Student: The target is a bacterial cysteine-rich CPCC domain-containing protein: MIRRILQWLGIRKEFGWYQPEDPTPREQCPCCDYISLAERNRYLICPICFWEDEGQDLHAPDEYSGPNHMSLREGRENFLAFGACSRDMLEHVLLPEDRGDYRYIKRSLDSQCEDEKNR

The starting minibinder has 89 residues: QPAIVIAADTAEEIKAGLTEALPDTPVSVVEDPESDPDDPEVKNAKRLKILVRDKKTNLPRMWLIEIIAPDFNVVRRRGGSFLLRFLPQ

This is the structural model for those sequences.
Amino acid sequence: MIRRILQWLGIRKEFGWYQPEDPTPREQCPCCDYISLAERNRYLICPICFWEDEGQDLHAPDEYSGPNHMSLREGRENFLAFGACSRDMLEHVLLPEDRGDYRYIKRSLDSQCEDEKNR
Amino acid sequence: QPAIVIAADTAEEIKAGLTEALPDTPVSVVEDPESDPDDPEVKNAKRLKILVRDKKTNLPRMWLIEIIAPDFNVVRRRGGSFLLRFLPQ
């Protein structure tokens, strides 16, 4: 049927994924600090904490991230507390024992901002 | 690599299709609420987050995935997510 064929062709055009040329993790996830992303600012999902990277980073930790439904600060606090960017993602993250192939480079956020928002 | 073509109408069917096409390959498919209520393109849409891993290394794995979905229209595609809008009756 002509309608089904046209619909199918339209759906195929819209379903393409962005694919990094080199999928090897090379960039740091801003939420969990693991080197877990192939590129930044391409909406890739971190396999460690399940943060979706729209390009936000530590210079603007309180801006809301639509894809993640929270600020980066909240995501980082959640990861430190229970190992995922949010509780809804706990079933999908990597547990510490499974992270062995990923590098970790800790960055600090809280010491610079504590006095700024202290009541 | 050739595309993995999945005919599916729901997030669960997409996950099942990926699992069937990629045996022994860890796949996460997560349905997510609207991510930006002020963006008219995403209003009234469903968001799917998809991550495929290599079984041996747990590192992310990229596959070309094409979804054939008679009951929704893909509005936006990004690296790890799709924004889906159900077609009107």
């Amino acid at each position: 049927m002509i309608r089904r064929i046209l619909q199918w062709l339209g759906i195929r055009k819209e379903f393409g994924w962005y694919q990094p040329e080199d999928p090897t993790p090379r960039e740091q996830c801003p939420c969990c600090d693991y080197i877990s992303l192939a590129e930044r600012n391409r909406y890739l999902i971190c396999p460690i904490c399940f943060w979706e990277d729209e390009g936000q980073d530590l210079h603007a930790p309180d801006e809301y991230s639509g894809p993640n439904h929270m600020s980066l600060r909240e995501g980082r606090e959640n990861f430190l507390a229970f190992g995922a960017c949010s509780r809804d993602m706990l079933e999908h993250v990597l547990l510490p024992e499974d992270r062995g192939d990923y590098r970790y480079i800790k960055r600090s956020l809280d010491s610079q901002c504590e006095d700024e928002k202290n009541r | 690599q050739p595309a993995i073509v999945i005919a599916a109408d729901t997030a669960e069917e997409i996950k099942a299709g990926l699992t069937e096409a990629l045996p022994d390959t860890p796949v996460s498919v997560v349905e997510d609420p609207e991510s930006d209520p002020d963006d008219p393109e995403v209003k009234n849409a469903k968001r799917l987050k998809i991550l495929v891993r290599d079984k041996k290394t747990n590192l992310p794995r990229m596959w070309l995935i094409e979804i054939i979905a008679p009951d929704f229209n893909v509005v936006r595609r990004r690296g790890g997510s799709f924004l889906l809008r159900f077609l009107p009756q």

Where do they meet?

Tutor: Around target I45, P47 and F50, a hydrophobic patch flanked by E52, H92 and loops bearing W17, P67 and Y102. Every structure and binding outcome here is predicted, and none is measured.

Student: Round one combines R47I, R53S and R77I. Binder R47 salt-bridges target E52, R53 hydrogen-bonds to the target backbone at P47 and H92, and R77 grazes target residues 14–17. Is binding better or worse?

Tutor: Far worse, most likely. No reliable pose emerges, perhaps because the arginines' polar bonds are lost.

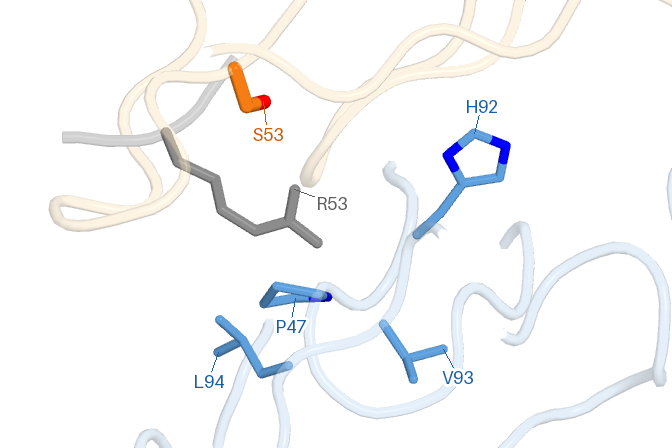
R53S near target P47 and H92, with the old side chain gray, the new orange and target residues blue. Dashes in these pictures mark polar contacts in a single prediction; some don't hold up in repeat predictions, and the text doesn't count them.

Student: Round two pairs R77G with R78E, where R78 rests against target Y43. Is binding tighter?

Tutor: No, predicted to be about as tight. Binder G77 brushes target W17, and E78 salt-bridges target R42, possibly an even trade. The start remains the working design.

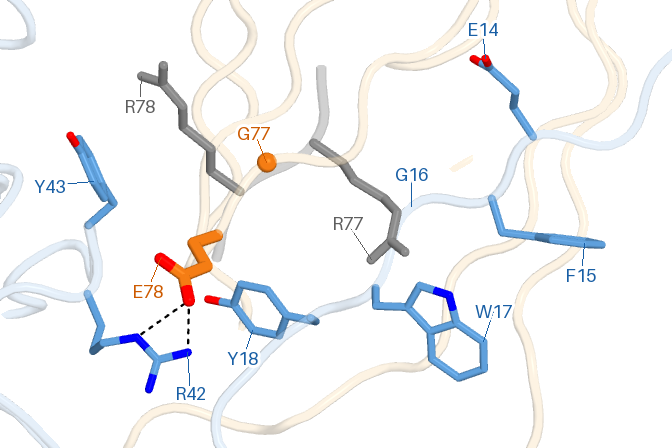
R78E and R77G near target W17, R42 and Y43.

Student: Binder V74 leans on target F15. Does V74S favour binding?

Tutor: It strongly disfavours it in the prediction, leaving no dependable pose. This design may need that hydrophobic contact.

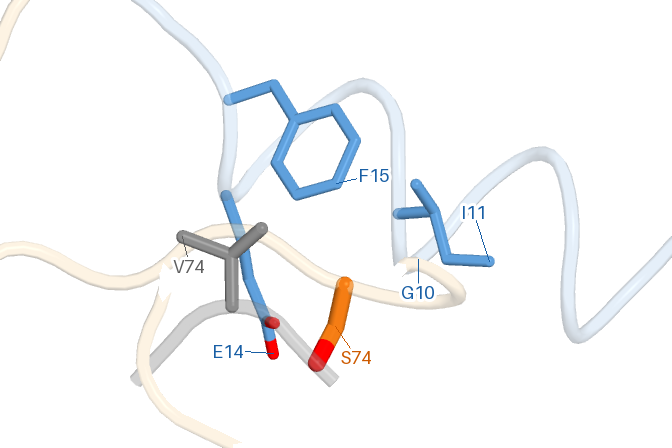
V74S overlaid on the earlier pose, near target F15.

Student: Binder W63 only skims target W17 and Q19. Is W63S better or worse for binding?

Tutor: Much worse, by prediction, with no convincing pose. Such light contacts don't explain the loss.

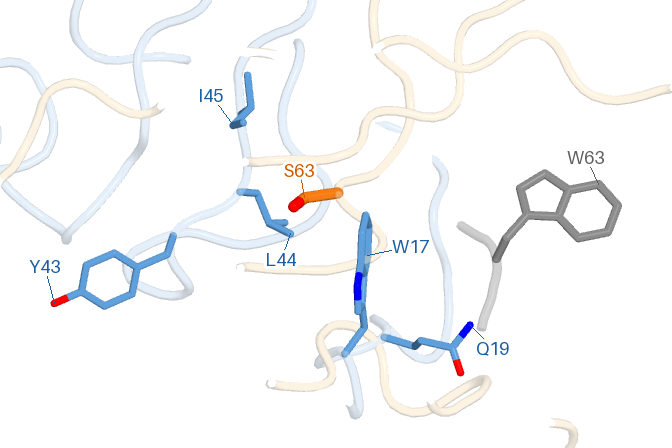
W63S overlaid on the earlier pose, near target W17 and Q19.

Student: Next come S28E, I67L and G80Y. Binder S28 touches target F50 and H92, I67 has no steady partner, and G80 shares a backbone hydrogen bond with target Y43. Is binding tighter?

Tutor: No, predicted to be far weaker. In a different pose, binder Y80 meets target W17, while E28 and L67 lack stable contacts. Larger side chains at 28 and 80 may not fit the original arrangement.

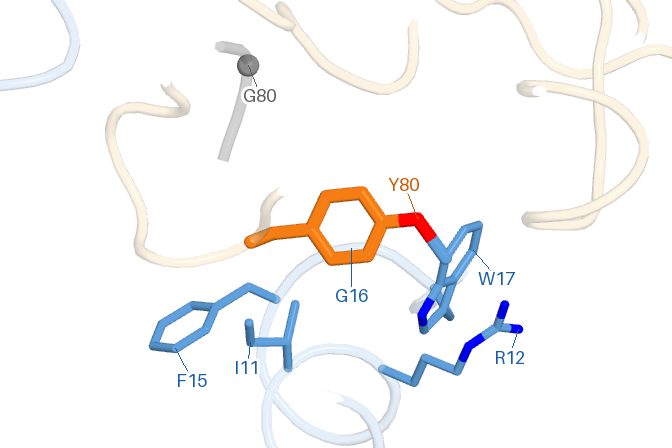
G80Y near target W17, with the old binder overlaid on the new pose.

Student: Do S28P, S35D and W63E favour binding? Two positions are familiar, and binder S35 sits against target G66.

Tutor: They heavily disfavour it, as modelled, and the placement is uncertain. Proline could disrupt the strand at 28, but no replacement is isolated.

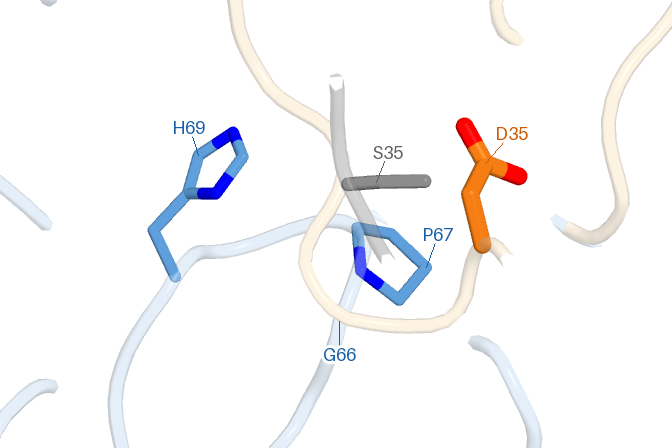
S35D overlaid on the earlier pose, near target G66 and P67.

Student: Are P33S, T57H and S81R better or worse? Binder P33 and T57 graze target H69 and D101 respectively, and S81 hydrogen-bonds to target E52.

Tutor: Far worse is the prediction, without a trustworthy pose. Arginine may be too bulky at 81, though either loop change could matter.

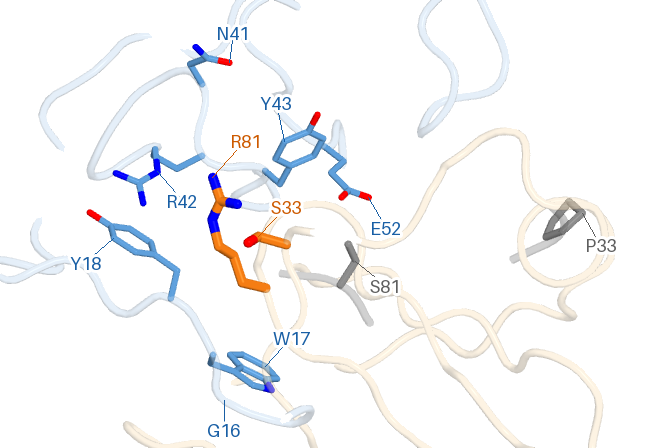
S81R and P33S overlaid on the earlier pose, with target Y43 and E52.

Student: Round eight has S35V, beside target G66, and P60I, whose proline nestles against target P47 and Y102. Does it bind more tightly?

Tutor: No, much less tightly in the model, which finds no settled pose. Proline may shape that binder loop, but valine could share the blame.

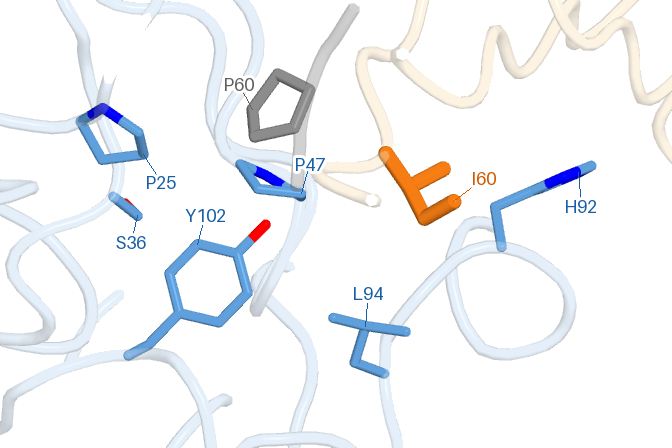
P60I overlaid on the earlier pose, near target P47 and Y102.

Student: I67W changes a residue without steady contacts, and S81N changes a partner of target E52. Do they favour or disfavour binding?

Tutor: Neither, the prediction suggests. The pose differs, and neither new residue holds a contact, so the tie is unexplained. Both are left out.

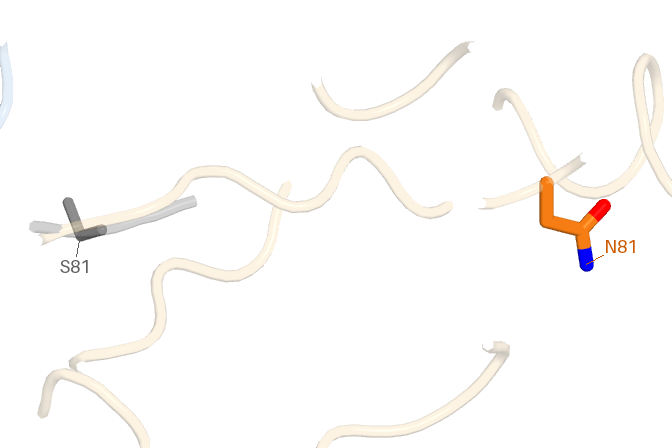
S81N with the old binder overlaid on the new pose and no target residue close enough to draw.

Student: Binder R53 lies against target L94 besides bonding to the target backbone. Is R53T alone better or worse?

Tutor: Far worse, most likely, with no credible pose. Threonine presumably lacks the reach for those contacts.

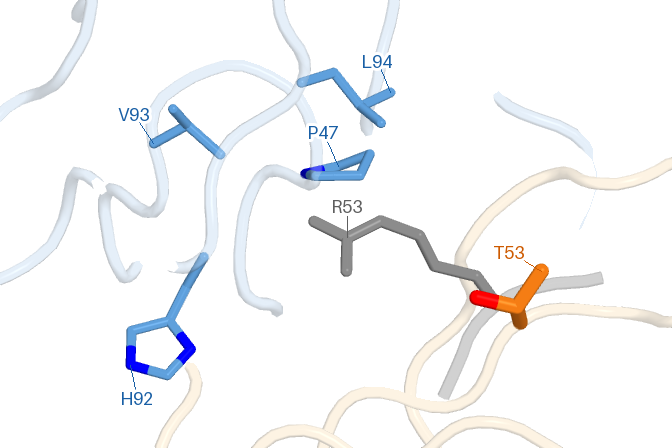
R53T overlaid on the earlier pose, near target P47, H92 and L94.

Student: Now V30K, S35D and L51V. On the target, V30 touches F50, M89 and H92, S35 touches G66, and L51 covers P47 and F50. Is binding tighter?

Tutor: Yes, predicted to be tighter, and this becomes the working design. Binder K30 lies along target D88, M89 and H92, D35 adds target P67, and V51 adds target I45. Lysine may suit the acidic D88, and valine the hydrophobic patch, but their contributions can't be separated.

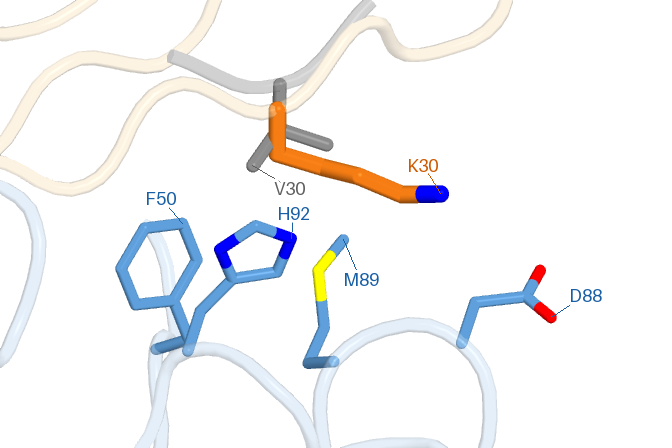
V30K near target F50, D88, M89 and H92.

Student: Binder W63 now hydrogen-bonds through its backbone to target Q19. Does W63P favour binding?

Tutor: It favours it in the model and is carried forward. That bond persists, binder M62 also bonds to Q19, and binder R77 gains backbone bonds with target W17 and Y18. Proline may brace the loop, as bulky tryptophan perhaps does and serine or glutamate may not.

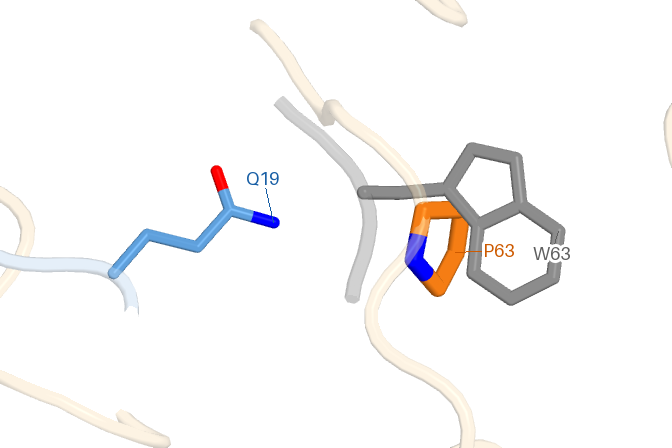
W63P beside target Q19.

Student: Are V29I, K49S and E66R better or worse? Binder V29 grazes target H92, and E66 salt-bridges target R12. Binder K49 spans target I45 and F50, pairs with E52 and bonds to P67's backbone.

Tutor: Far worse, as computed. The pose shifts, with I29 still grazing target H92, R66 pairing with target E14, and S49 keeping only target F50. Losing lysine's reach and charge is a plausible cause.

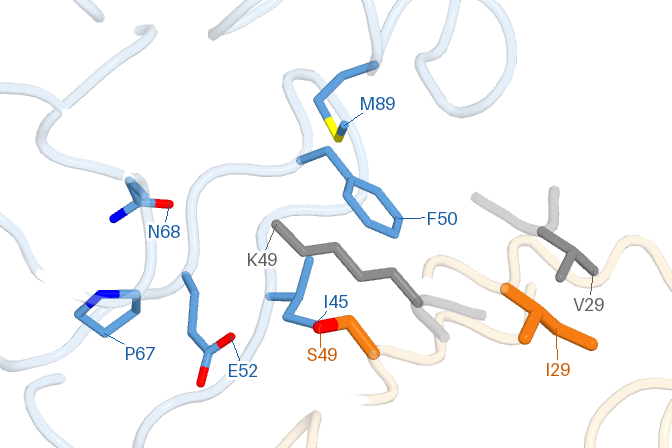
K49S and V29I with target I45, F50, E52 and P67.

Student: Do K30R, L59Q and L64V tighten binding? Binder K30 meets target D88, M89 and H92, L59 contacts target P25, D101 and Y102, and L64 brushes target Q19.

Tutor: No, expected binding is far weaker. In a shifted pose, R30 keeps only target M89, Q59 hydrogen-bonds to target S36 and Y102, and V64 meets target E14. Those bonds may not repay the lost packing, and binder K49 also leaves the hydrophobic patch.

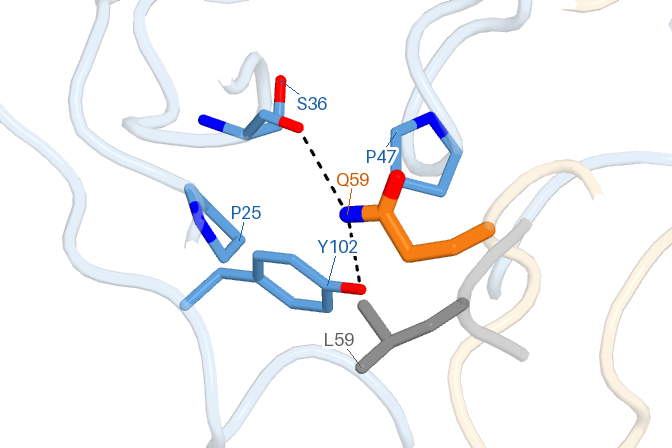
L59Q near target P25, S36 and Y102, with the old binder overlaid on the new pose.

Student: Binder E34 has no steady partner, and V74 now just grazes target Q7. Do E34Y and V74S favour binding?

Tutor: They favour it, by prediction, and both join the working design. Binder Y34 lies against target G66 and P67, while S74 has no lasting contact. Ring packing on proline plausibly supplies the gain. Unlike in round three, V74 has no packing on target F15 to lose, which may make serine tolerable.

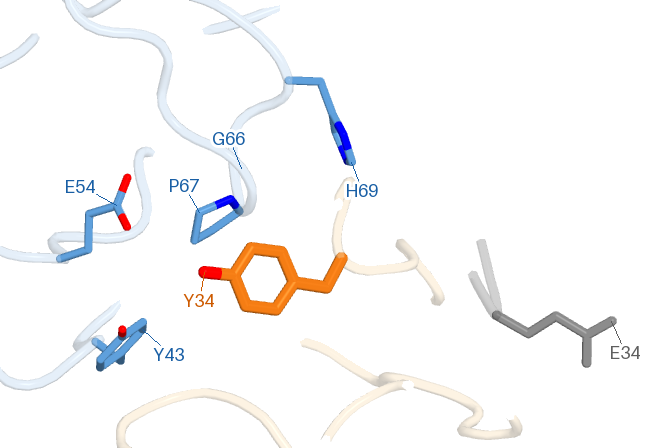
E34Y near target G66 and P67, with the old binder overlaid on the new pose.

Student: Binder L64 now rests on target W17, and I68 has no stable contact. Are L64E and I68T better or worse?

Tutor: Much worse, the model suggests. Binder E64 merely brushes target Q19, and T68 stays unengaged. A carboxylate is probably a poor substitute for leucine against tryptophan.

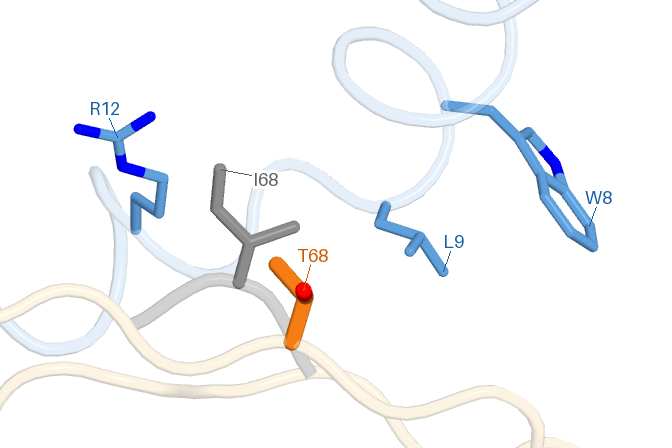
I68T near target W8, L9 and R12.

Student: Which design is best overall?

Tutor: Round fifteen's, carrying V30K, E34Y, S35D, L51V, W63P and V74S. It ranks far above the start, with a confidently predicted interface: QPAIVIAADTAEEIKAGLTEALPDTPVSVKEDPYDDPDDPEVKNAKRLKIVVRDKKTNLPRMPLIEIIAPDFNSVRRRGGSFLLRFLPQ

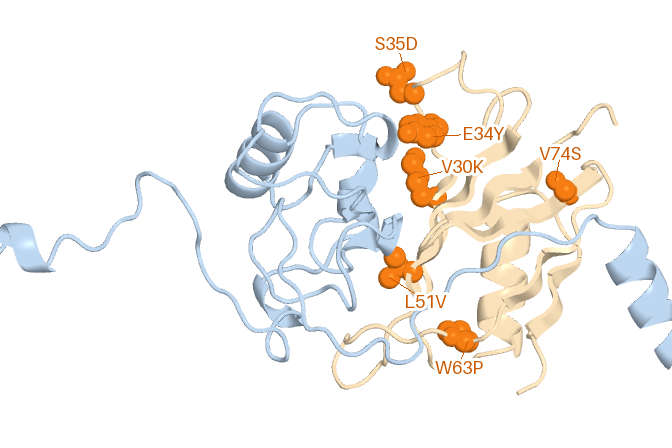
The final complex, with target pale blue, binder pale orange and changed side chains as orange spheres.

Student: What does this target want from a binder?

Tutor: The predictions favour compact hydrophobic packing from binder V51 on target I45, P47 and F50, with positive R47 and K49 facing target E52. Binder R53 supplies the length to reach the target backbone, and small S28 fits beside target H92, as G80 does beside target Y43.

Around that centre, they favour binder K30 by target M89, an aromatic 34 on target P67, nonpolar L59 and P60 against target Y102, proline at 63, and hydrophobic L64 on target W17.

Avoid shortening binder R53 or putting serine at 63. Combined replacements also warn, less conclusively, against shortening K49, crowding 28 or 80, and making 59 or 64 polar.